# Side-chain changes in a minibinder against a TNT 1-94-like beta-barrel domain

The binder covered a patch of beta strands on the target, together with an adjacent helix and nearby loops. The target was the retrovirus-related Pol polyprotein from transposon TNT 1-94-like beta-barrel domain-containing protein, from the PACMAD clade.

Target sequence: MPLPISYSEPKSSSTSTGASSNSSGNIGRAVWFIATRASNHMTGDLSLISDLVPLSNKVVEEGDGEGMQVCGKGSVNTETVVLPDVWYVPGLAVNLVSVGQLTDDPDLIVGFGGGACRINKASDGSVIGRARLRSDKRYEVDFLKFS

Starting 65-residue minibinder: FRILRLRRDGKGIHIVTPDIDGEIWKFILIFRVDSDDEDYGINEEDRRRVLRLFRRFIRRFLRHR

This is the structural model for those sequences.
Amino acid sequence: MPLPISYSEPKSSSTSTGASSNSSGNIGRAVWFIATRASNHMTGDLSLISDLVPLSNKVVEEGDGEGMQVCGKGSVNTETVVLPDVWYVPGLAVNLVSVGQLTDDPDLIVGFGGGACRINKASDGSVIGRARLRSDKRYEVDFLKFS
Amino acid sequence: FRILRLRRDGKGIHIVTPDIDGEIWKFILIFRVDSDDEDYGINEEDRRRVLRLFRRFIRRFLRHR
């Protein structure tokens, strides 16, 4: 059943990136992108993960790349992004927020329109996150405070 | 508002609505349904449950834009 209506999400919303973008550098804000095709939240930046629990025997495939090892999982708690159960994937060049993982919570609805992405709680309508479409067609997270 | 499309795939339920402030919006939510067949769609009972949830949400969404 093909979807004839394409949404304005990033075209490289899988576990790979379409542009070479790093969240490392100074102790500034890490950059996260909305990923509609990622199975889980992911980061290649171990410094973002607290309470790391090792994982083994798990591999993710980037869209057009080889599989990458998932070496652990934990929480991310930064000024602008708070997420549980984030996979640590060494070698991953981007930080990804999985729409699928977000919507495992039946109270969350992710909406796309007008070059914006909003993550809302269905029960009270509150906005827990927002992203904006960049010129490279990736949705960069402004903030996302899950939970 | 009006729902232009409602469908299910492996990533959840997708609802497309026309013209909210001149923009088409697509909403993605997960709603567990009895049918796994994407070609068959969503049965009427599950469709009604999804629509009730979404109609409550969209009223609040419009207030918080």

The binder's third strand formed backbone hydrogen bonds with target V110 and F112, while its helix lay over target I109 and the stretch from R118 to G125. All structures and outcomes here were computed, and binding was never measured.

## 1. K11→W, K26→I and H64→Q

Predicted affinity fell relative to the starting design. Binder K11, in a loop, had only grazed the target, strand residue K26 had bonded through its backbone to target F112, and helix residue H64 had no stable partner. The variant could not be placed reliably, so no single change could be blamed. The start remained the working design.

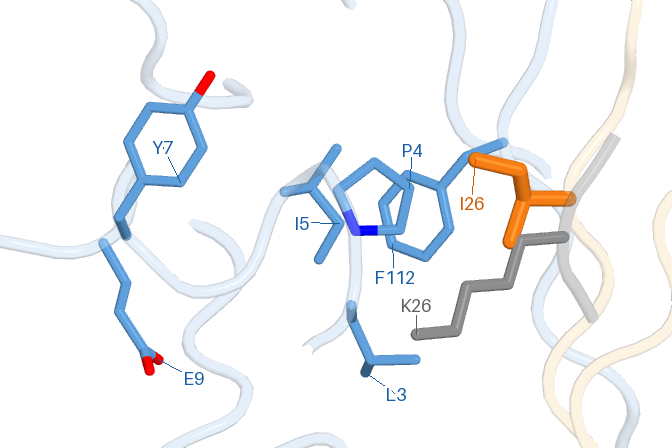
Binder K26→I near target L3, P4, I5 and F112, with the old side chain gray, the new one orange and target residues blue. Dashes in these pictures mark polar contacts in a single prediction; the description keeps to bonds found in a majority of the models.

## 2. W25→F

The predicted effect was negative, and the change was dropped. On the binder's third strand, W25 had rested against target G111, F112 and G113. Glycines leave the backbone exposed to a flat ring, and phenylalanine may have covered too little of it, although the variant's position was too uncertain to confirm this.

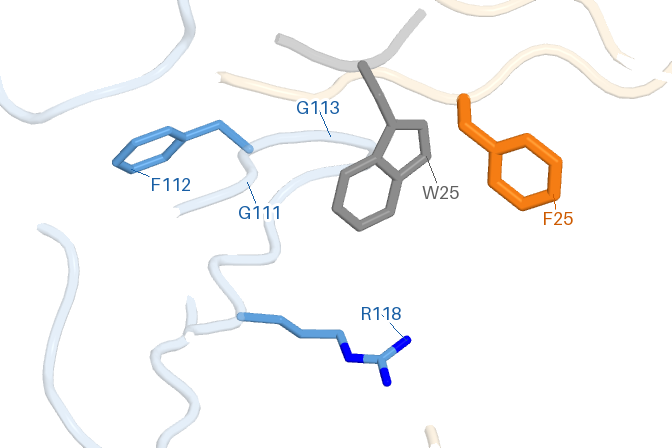
Binder W25→F, overlaid on the earlier pose, with target G111, F112, G113 and R118.

## 3. L4→I, I24→W and R65→D

This combination was a poorer predicted binder and was discarded. Binder L4, on the first strand, had made no lasting contact, while I24 had brushed target F112 and G113, and terminal R65 had brushed target R118. These faint contacts did not explain the loss, and no dependable complex emerged.

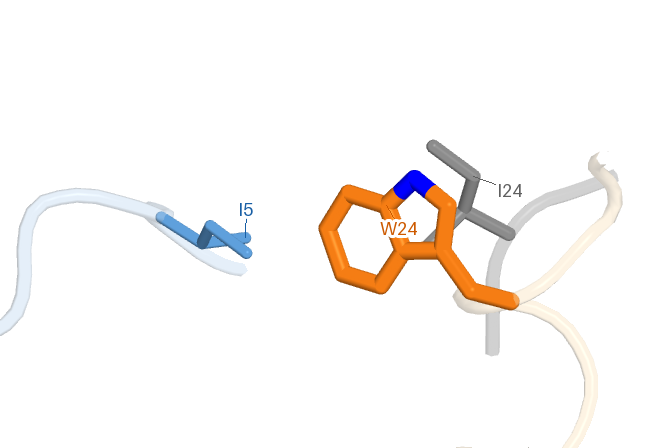
Binder I24→W, overlaid on the earlier pose, with target I5.

## 4. I30→N

The modelled interface improved. Binder I30, on the third strand, had leaned against T103 in the target helix. Asparagine kept that contact and added a hydrogen bond to the same residue's backbone, suggesting that an amide suited this polar spot better than a hydrocarbon did. N30 entered the working design.

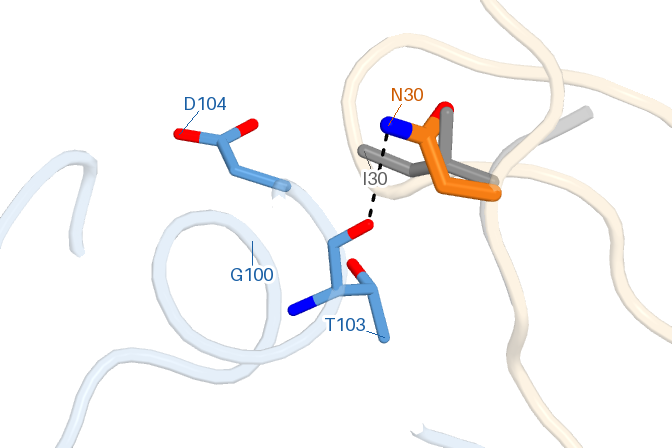
Binder I30→N with target G100, T103 and D104.

## 5. E23→L

Predicted affinity was essentially unchanged. Binder E23, on the third strand, had skimmed target G113 and G114, whereas leucine settled against G114. Binder W25 also gained contact with target R118, and binder H64 with target G125 and S126. The extra packing brought no evident benefit, and E23 stayed.

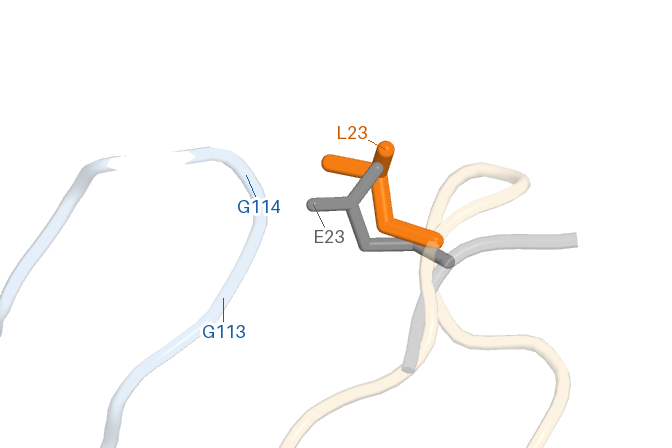
Binder E23→L with target G113 and G114.

## 6. I28→V

Shortening this side chain had a neutral predicted effect. Like isoleucine, valine touched target V99 and kept the backbone hydrogen bond to target V110. Both are beta-branched and well suited to a strand, so the missing carbon apparently mattered little. The working design kept I28.

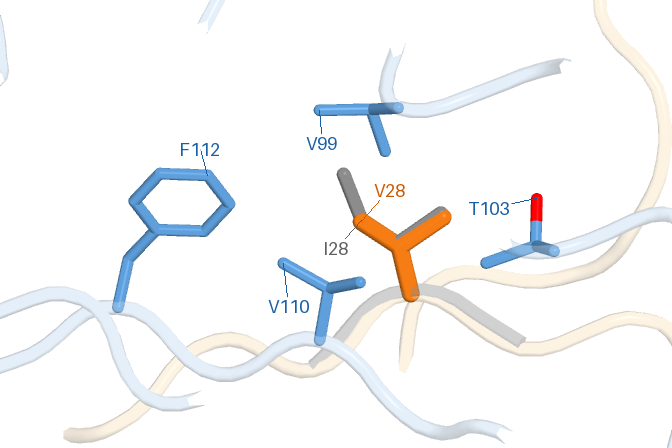
Binder I28→V with target V99, T103, V110 and F112.

## 7. W25→T

With threonine here, the modelled interface deteriorated. The new residue formed a backbone hydrogen bond with target F112, but the packing across target G111 to G113 was gone. Together with the phenylalanine result, this suggested that the site needed the breadth of the indole ring. W25 was retained.

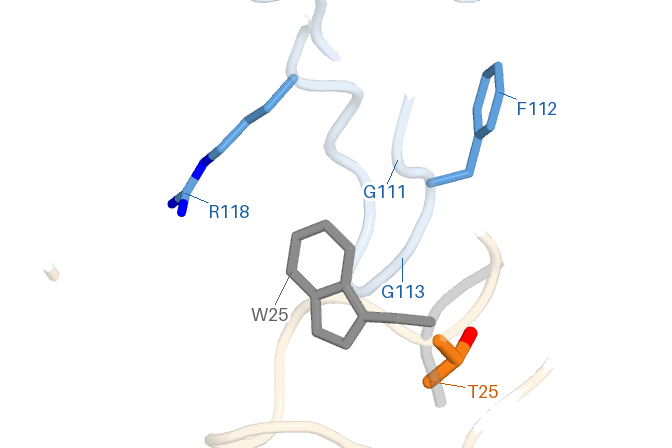
Binder W25→T with target G111, F112, G113 and R118.

## 8. I28→M

This variant was a comparable predicted binder and was not adopted. Methionine preserved the contact with target V99 and the backbone bond to target V110, and also reached target F112. The position seemed to accept hydrophobic side chains of different lengths, perhaps because each left the strand pairing intact.

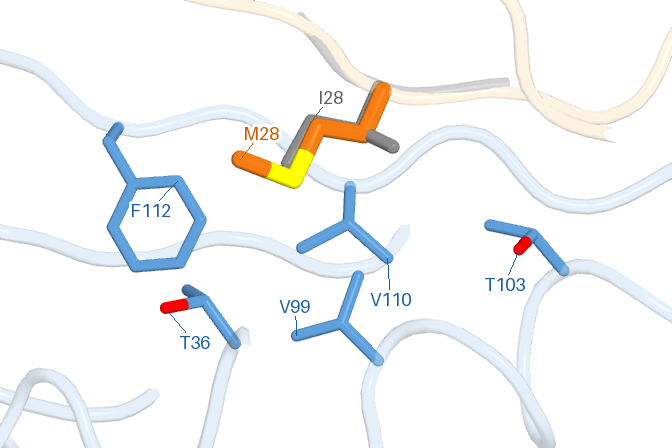
Binder I28→M with target V99, T103, V110 and F112.

## 9. L29→K

Predicted affinity fell sharply, and the change was rejected. Binder L29, on the third strand, had lain against target I109; with lysine, the binder had no well-defined placement. A plausible cause was the cost of drawing a charged group out of water and onto a hydrophobic surface.

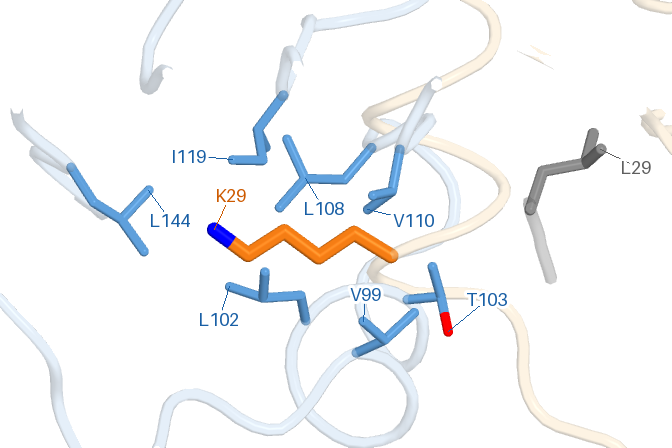
Binder L29→K, overlaid on the earlier pose, with target V99, L102, T103, L108 and V110.

## 10. F57→Q

The result was a poorer predicted binder. From the binder helix, F57 had covered target I109 and N120. Glutamine touched target A122 instead, and binder H64 picked up target G125. Reduced hydrophobic cover over target I109 may have caused the decline, and F57 was kept.

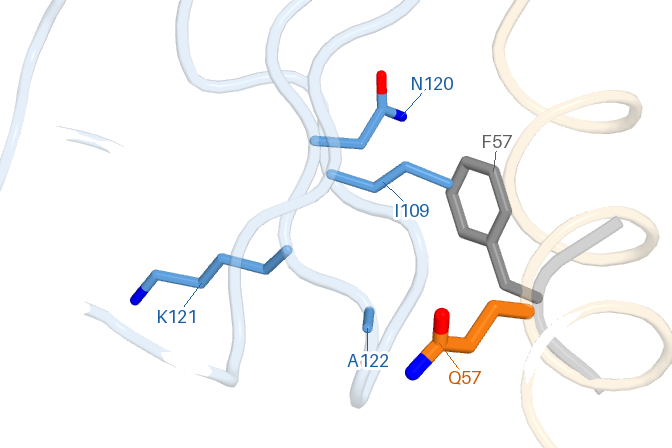
Binder F57→Q with target I109, N120, K121 and A122.

## 11. F27→E, I28→L and L29→V

The predicted effect was strongly negative, and none of the changes was carried forward. Binder F27 had contacted target I109 and G111, binder I28 target V99 and V110, and binder L29 target I109. The altered strand yielded no trustworthy complex. Placing a charge by this nonpolar surface was a possible cause, but it could not be separated from the other changes.

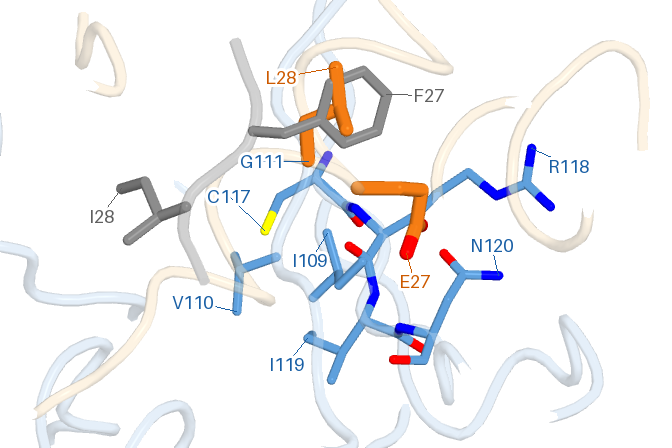
Binder I28→L and F27→E, overlaid on the earlier pose, with target I109, V110, G111 and R118.

## 12. D9→V

Predicted affinity rose substantially. Binder D9, on the first strand, had lacked a steady partner, whereas valine met target I5. Binder W25 also reached target R118, and binder I28 exchanged target V99 for T103 and F112. The gain may have reflected the new hydrophobic contact or valine's greater preference for strands. V9 joined the working design.

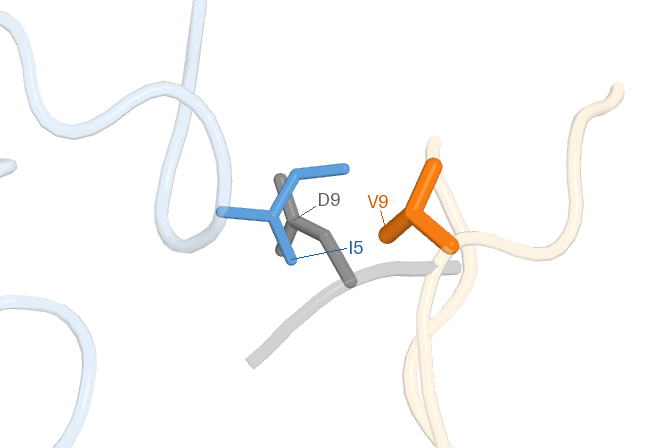
Binder D9→V with target I5.

## 13. P18→V, F27→Y and L53→F

The modelled interface improved, and all three changes passed into the working design. Binder Y27 kept the ring contacts with target I109 and G111 and added a hydrogen bond to target R118. In the binder helix, F53 reached target I109 and A122, where leucine had made no regular contact. Binder position 18, on the second strand, stayed off the interface, so any effect there was probably on folding.

Binder F61 also moved from target N120 to G125 and V127, and binder H64 released target G125 and S126. The benefit could not be assigned to any one change.

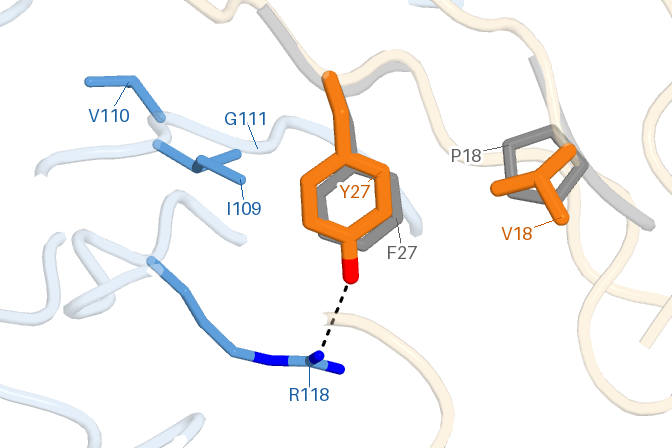
Binder F27→Y and P18→V with target I109, V110, G111 and R118.

## 14. I24→W, N30→F and F57→K

The modelled interface deteriorated markedly, and the set was discarded. Binder I24 had contacted target M1, but tryptophan only grazed target F112 and G113. Binder F30 touched target V99 and G100, giving up the hydrogen bonds from N30 to the backbone of target T103 and D104. Binder K57 bonded to the backbone of target P106 and L108, keeping contact with I109 and A122 but not N120 or G125.

The whole binder shifted, and its L29 and F53 left target I109 as its F61 moved in. The new contacts apparently did not offset this rearrangement, whose cause was not isolated.

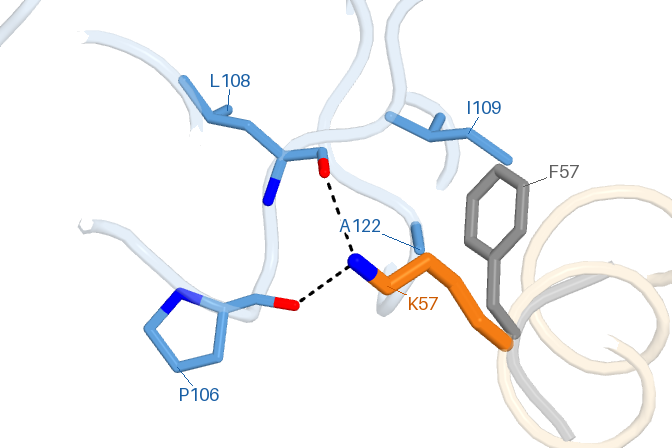
Binder F57→K with target P106, L108, I109 and A122, with the earlier binder overlaid on the new pose.

## 15. F57→A

Predicted affinity held about level. Alanine retained only target A122, but binder F61 moved from target R118 and V127 onto I109 and N120. Binder R60 gained a hydrogen bond to the backbone of target A122, while binder N30 lost its bond to target D104. Cover from binder F61, and from F53, which the glutamine variant had lacked, may explain why removing the ring was tolerated here. The working design kept F57.

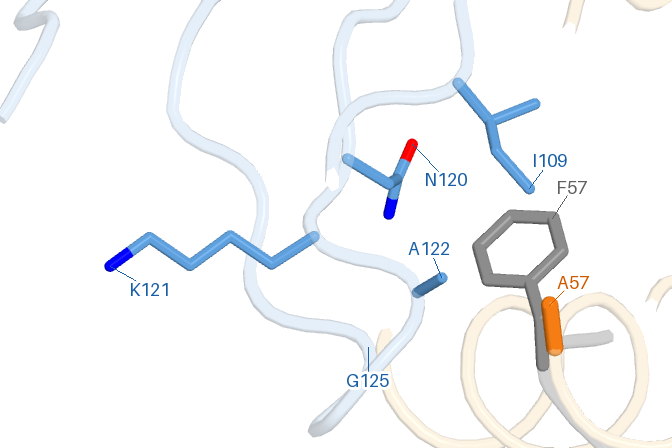
Binder F57→A with target I109, N120, A122 and G125.

## 16. K26→M, N30→K and F61→E

The net predicted effect was neutral, and the changes were not adopted. Binder M26 kept the backbone bond to target F112 and added packing against target L3, P4 and I5. Binder K30 traded hydrogen bonds to the target backbone for a salt bridge with target D104, and binder E61 traded aromatic packing for a salt bridge with target R118. Binder I28 regained target V99, and binder H64 regained target G125 and S126. Gains and losses may have cancelled.

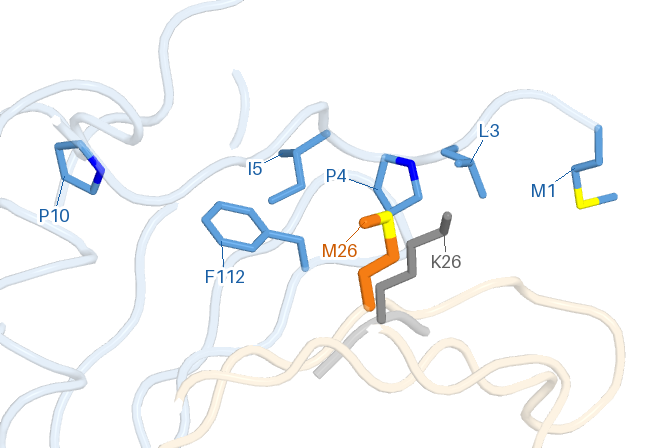
Binder K26→M with target M1, L3, P4, I5 and F112.

## The final design and what the predictions favored

The best design came from trial 13 and carried D9→V, P18→V, F27→Y, I30→N and L53→F. It was a far better predicted binder than the start, with a confidently modelled interface.

Final sequence: FRILRLRRVGKGIHIVTVDIDGEIWKYILNFRVDSDDEDYGINEEDRRRVLRFFRRFIRRFLRHR

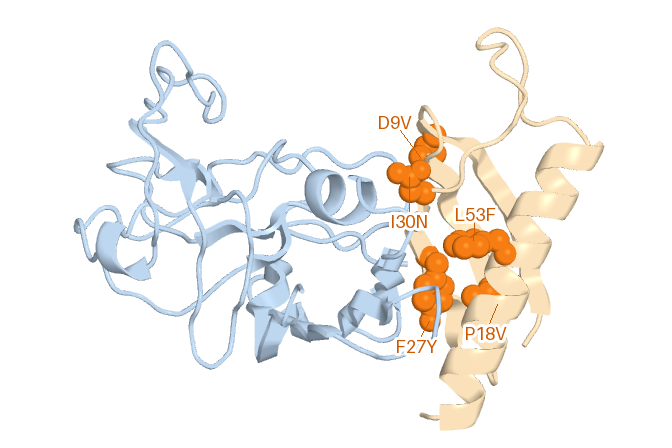
The final complex, with the target pale blue, the binder pale orange and side chains that differ from the start as orange spheres.

The predictions favored a binder strand paired, through the backbone of positions 26 and 28, with target F112 and V110. Along it they preferred tryptophan at 25 over the target's glycines, a hydrophobic leucine at 29 against target I109, and asparagine at 30 by the target helix. Isoleucine, valine and methionine all served at 28. On the first strand, valine at 9 gave the largest gain from a single change. The best design also surrounded target I109 with aromatic rings at binder 27, 53 and 57, although alanine was tolerated at 57 with other rings nearby.

The predictions disfavored smaller residues at binder 25, lysine at 29, and most variants that put polar side chains in place of those covering target I109. Added contacts at the rim, including salt bridges, did not reliably raise predicted affinity.